# Recognition of an EexN family lipoprotein by a minibinder

The target is an EexN family lipoprotein from Enterobacterales, and the binder is an 82-residue helical minibinder.

Target sequence: MKKTLVTLIFIPLFLLTGCEDKYSKEWFIKNHDEMIAKYTECLLDHSWSEQICQNAKNAMKQERGQPDVEKGRKAAFDALKKQIATQKVPDLNHF

Starting binder: SEEELKKKIIETIFAIIRTLKQLGIVEDLLKDAKKAGMKKEIKLFKDIRRRLEILLFLQIIELIILIKKLIEVQQQQNNNNQ

The site spans a helical surface of the target, bearing L43, F77, L80 and I84 as well as the basic K57, R64 and R73. It also takes in a loop containing H46 and W48, and a tail running from Q87 to F95. All structures here are predictions, and the judgments of binding are computed from them rather than measured.

## Step 1: Q59E

Q59E, in binder helix 2, ranks far higher than the start and is carried forward. Glutamate rests against target P90 just as glutamine does, so the local contact does not explain the gain. The differences appear in helix 1: binder R18 meets target Q87, and binder D28 gains a hydrogen bond to target W48 and a salt bridge to K57. The added charge may act indirectly, through the overall pose.

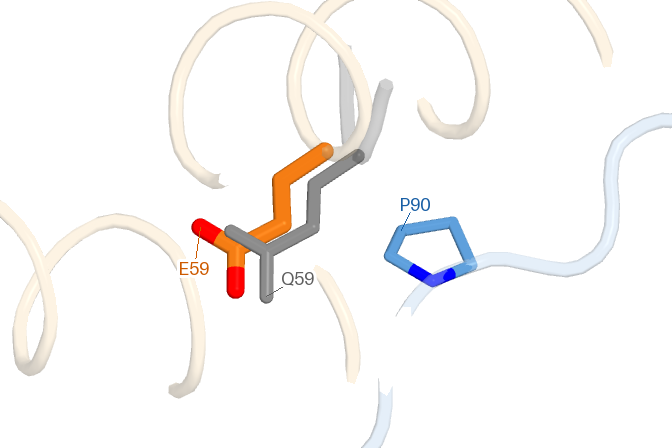
Q59E beside target P90, with the old side chain in gray, the new one in orange and the target in blue. Dashes in these pictures mark polar contacts in a single prediction; the discussion ignores those that don't recur across predictions.

## Step 2: Q22F

With Q22F in helix 1, the design is expected to be a far weaker binder, and the edit is dropped. Glutamine lies against target H46 and hydrogen-bonds to Q83 and Q87. A phenyl ring cannot make those bonds, a plausible cause, although the variant's placement is too uncertain to assign contacts.

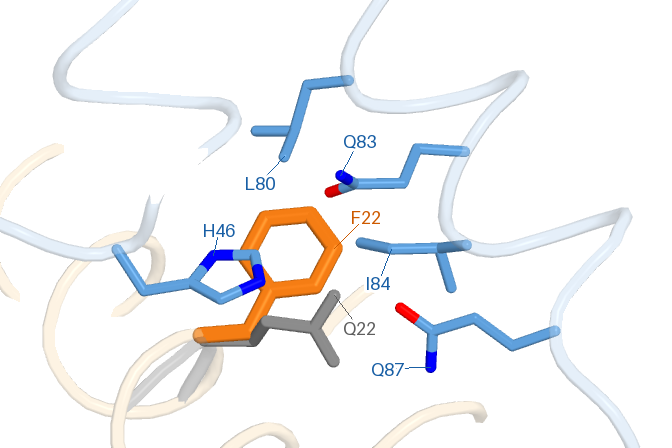
Q22F superimposed on the earlier pose, near target H46, Q83 and Q87.

## Step 3: I65L

I65L, in helix 2, ranks higher and is kept. Isoleucine only grazes target L92 and F95, whereas leucine settles against F95, joined by binder L66. Moving the side-chain branch farther from the backbone probably improves the fit to the aromatic ring.

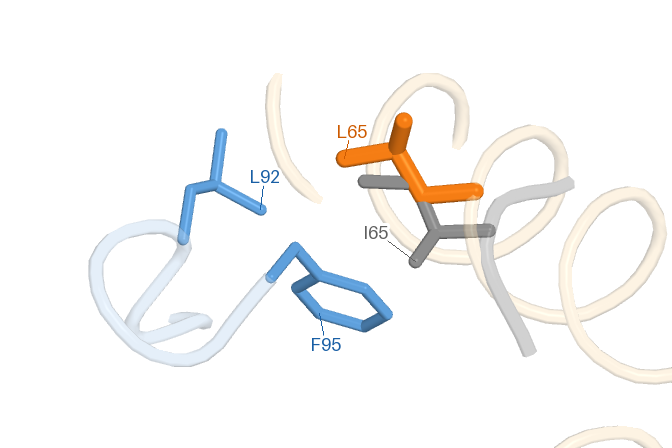
I65L with target L92 and F95.

## Step 4: L29I

L29I, in helix 1, leaves the ranking essentially unchanged, so leucine stays. Either isomer offers a hydrophobic surface to target F77. Elsewhere, salt bridges from binder D32 and E41 to target K57 and R73 disappear without evident cost.

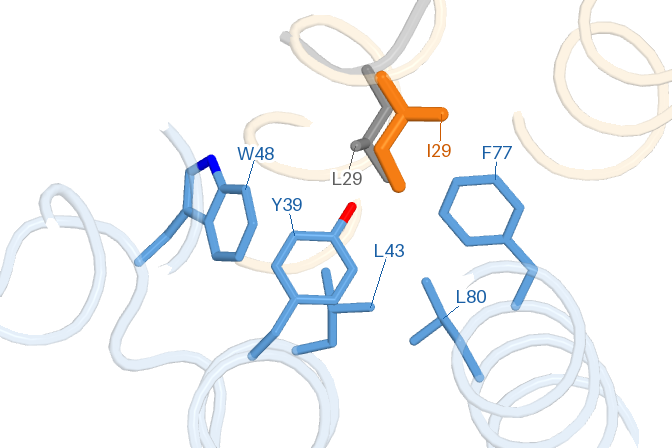
L29I near target L43, W48 and F77.

## Step 5: E11D

E11D, in helix 1, ranks about level with the best design so far and is not adopted. Neither acid makes lasting contact with the target, which probably explains why shortening the side chain matters little.

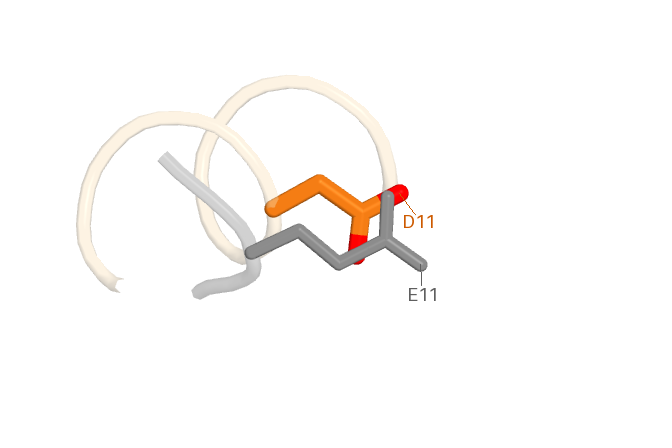
E11D, with no target residue near enough to show.

## Step 6: R51I

The helix 2 edit R51I ranks far lower and is discarded. Arginine lies along target I84 and hydrogen-bonds to the backbone of A85; isoleucine merely brushes I84. Binder D28 also loses its hold on target W48. Arginine's long stem and polar tip seem to supply what a short hydrocarbon cannot.

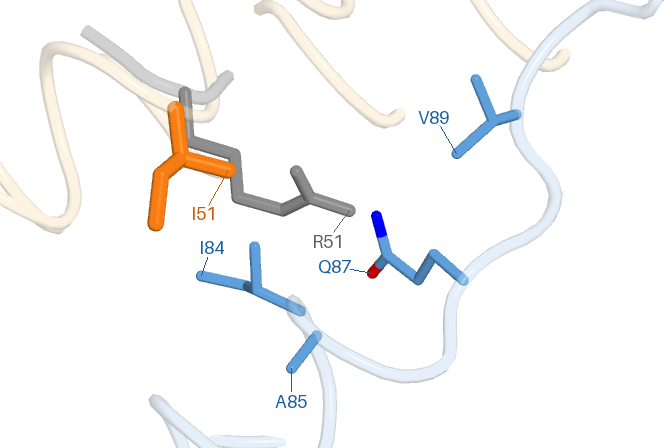
R51I beside target I84, A85, Q87 and V89.

## Step 7: Q22F/L58Y

Q22F/L58Y, one edit in each of helices 1 and 2, is expected to give a far weaker binder, and neither is kept. Beforehand, binder Q22 engages target H46 and Q87, while binder L58 touches target P90. The variant cannot be placed reliably. Since Q22F alone has a similar effect, the pair says little about tyrosine at 58.

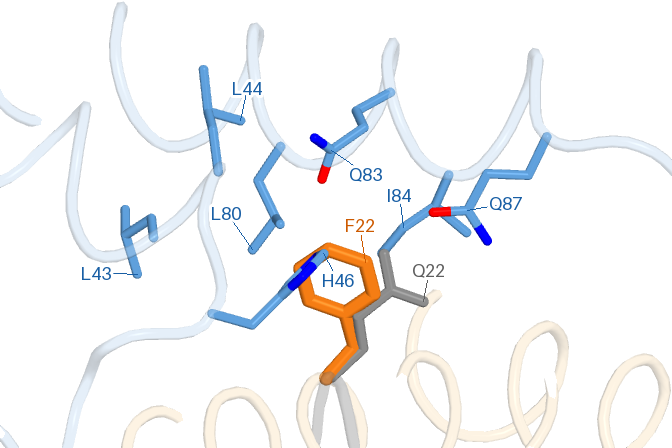
Q22F from the paired edit, overlaid on the earlier pose near target H46, Q83 and Q87.

## Step 8: M38D/I48M

M38D/I48M ranks higher and becomes the best design so far. In the binder's loop, aspartate turns methionine's simple contact with target R64 into a salt bridge. In helix 2, isoleucine touches only target K81, while the longer, flexible methionine reaches L80 and I84 too. Binder E41 also pairs with target R64, and binder L44 meets target F77. Charge pairing and fuller hydrophobic coverage may both help, but their shares cannot be separated.

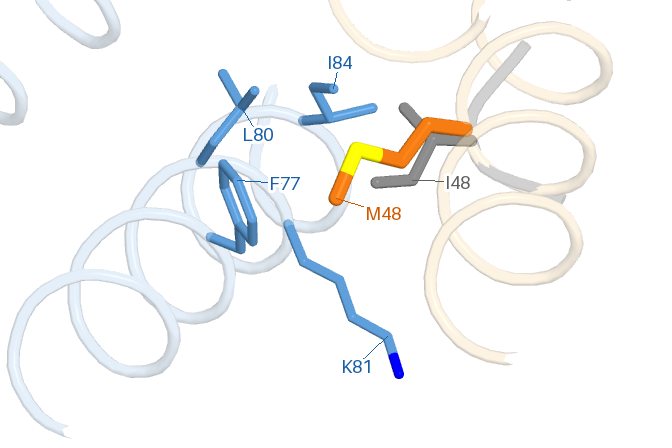
I48M among target F77, L80, K81 and I84.

## Step 9: K21I/M48I

K21I/M48I is expected to make a weaker binder, so K21 and M48 remain. Position 21, in helix 1, touches target H46 with either side chain. Position 48 gives up target L80 and I84, retaining only K81, and hydrogen bonds to target Q83 and W48 vanish elsewhere. This is consistent with a benefit from methionine's reach, though K21I could also be responsible.

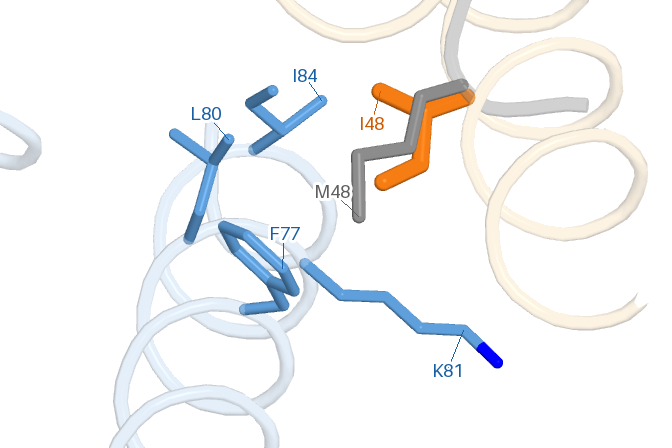
M48I facing target F77, L80, K81 and I84.

## Step 10: I42V

The ranking scarcely moves with I42V, in helix 2, and isoleucine is retained. Neither residue consistently meets the target, so trimming one carbon apparently takes nothing from the interface.

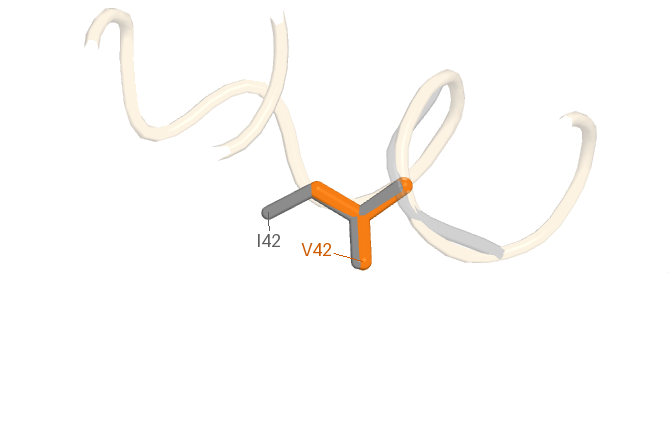
I42V, with no target residue within drawing range.

## Step 11: R18H

R18H, in helix 1, ranks about the same and is not carried forward. Both side chains contact target H46 and Q87. Histidine adds a hydrogen bond to H46 while binder Q22 loses its own, an exchange that may cancel out.

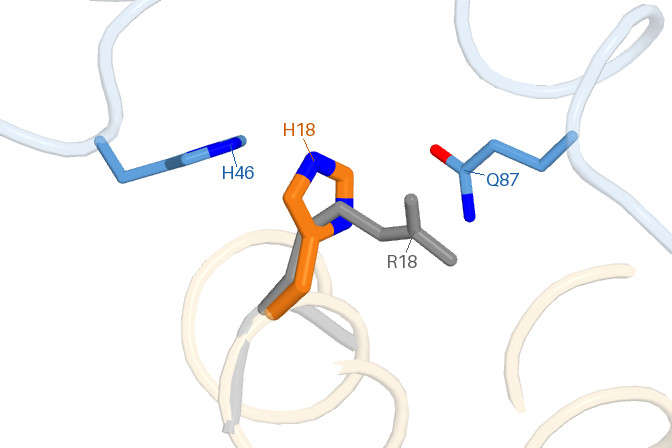
R18H next to target H46 and Q87.

## Step 12: D28R

D28R, in helix 1, ranks lower and is rejected. Aspartate hydrogen-bonds to target W48 and forms a salt bridge with K57, but arginine finds no stable partner. The likely reason is that an indole NH and a positive lysine both suit a carboxylate, whereas arginine is itself a positive donor.

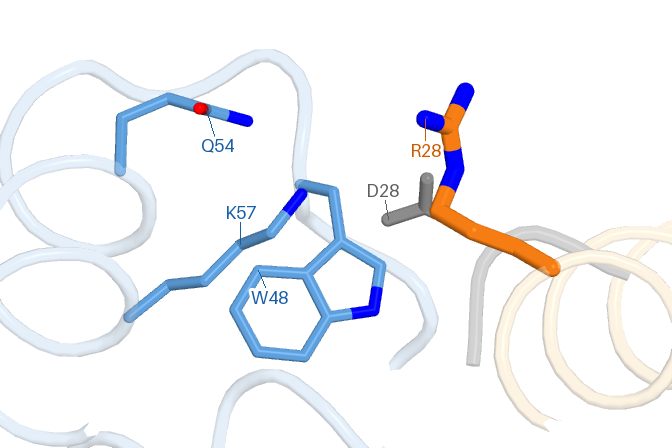
D28R near target W48, Q54 and K57.

## Step 13: E41I

A weaker binder is expected from E41I, in helix 2, so glutamate stays. Isoleucine preserves the contact with target F77 but forfeits salt bridges to R64 and R73. Binder D28 also parts from target W48 and K57. Hydrophobic contact alone seems a poor substitute for an acid beside two arginines.

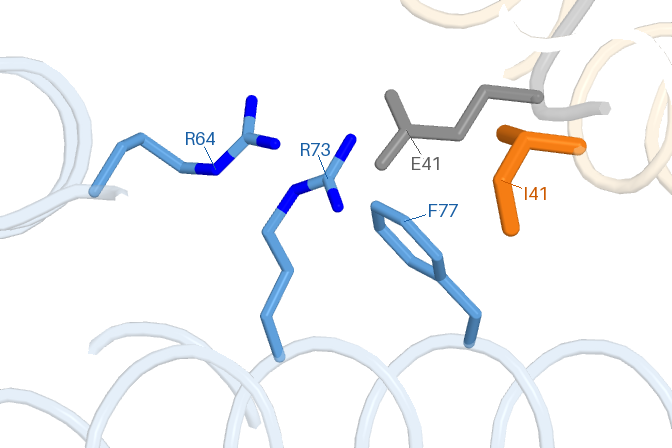
E41I with target R64, R73 and F77.

## Step 14: I25W

I25W, in helix 1, ranks far lower and is set aside. Isoleucine nestles against target L43, H46 and W48; tryptophan keeps L43 but trades the others for C42 and C53. Binder Q22 loses its hydrogen bond to target H46, and binder D28 and L29 lose interactions with target W48. The bulky ring probably unsettles its neighbours.

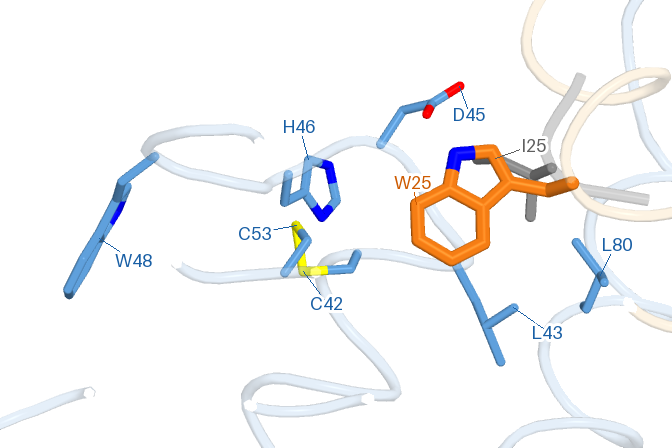
I25W among target C42, L43, H46, W48 and C53.

## Step 15: Q22R

Q22R is expected to bind about as well as the best design so far, which keeps its glutamine. Arginine preserves the hydrogen bonds to target H46, Q83 and Q87, and also leans on Q83. Set against Q22F, this suggests that a larger residue fits here if it is flexible and can hydrogen-bond.

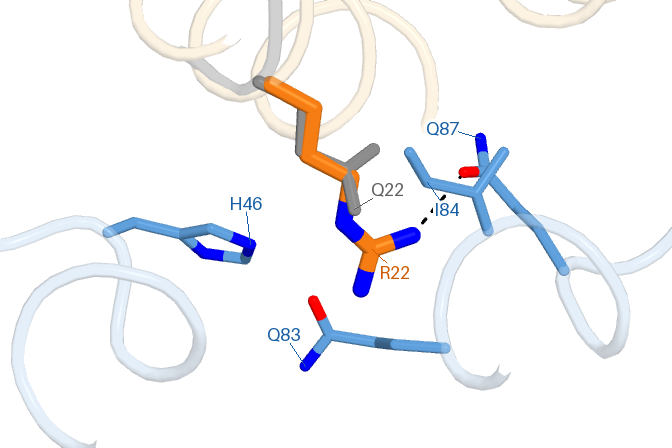
Q22R beside target H46, Q83, I84 and Q87.

## Step 16: I25M

I25M makes no appreciable difference to the ranking and is not adopted. Methionine holds on to target L43 and W48 and exchanges H46 for L80. Its pliable chain presumably adapts to a space that rigid tryptophan disturbs.

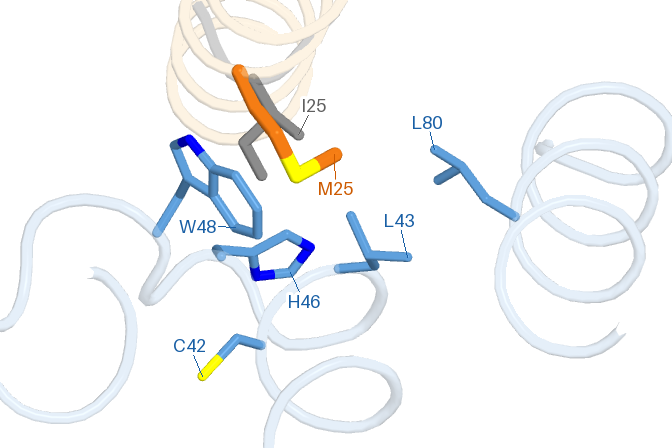
I25M near target L43, H46, W48 and L80.

## What this target wants from a binder

The best design overall carries M38D/I48M/Q59E/I65L. It ranks far higher than the start, and its interface is predicted with confidence.

Final binder: SEEELKKKIIETIFAIIRTLKQLGIVEDLLKDAKKAGDKKEIKLFKDMRRRLEILLFLEIIELILLIKKLIEVQQQQNNNNQ

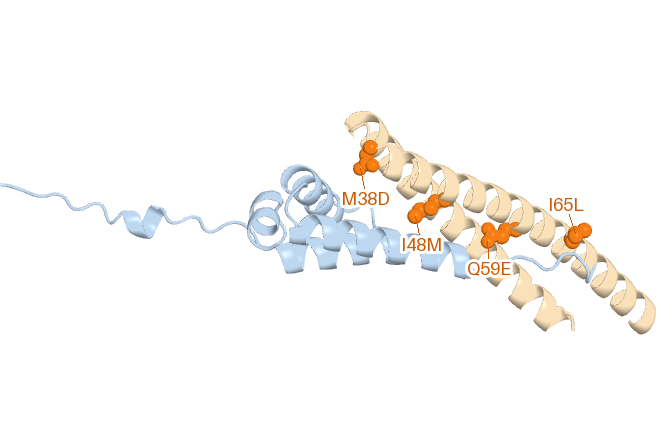
The final complex, with the target pale blue, the binder pale orange and side chains changed from the start as orange spheres.

The predictions favor hydrophobic side chains fitted to their surroundings: isoleucine or methionine at binder position 25 against target L43 and W48, leucine or isoleucine at 29 against target F77, and leucine at 65 against target F95. Methionine at 48 covers target L80 and I84, though its support comes only from paired edits.

Around these, they favor matched polar groups. Binder acids at 28 and 41, and possibly 38, complement target K57, R64 and R73. Position 22 suits glutamine or arginine, bonded to target H46, Q83 and Q87, and position 51 suits arginine, reaching target I84 and A85. Glutamate at 59 is strongly preferred to glutamine, for reasons its own contact leaves open.

The predictions disfavor phenylalanine at binder position 22, tryptophan at 25, charge reversal at 28, and isoleucine in place of the charged residues at 41 and 51. Conservative edits away from the interface, at 11 and 42, offer no expected gain.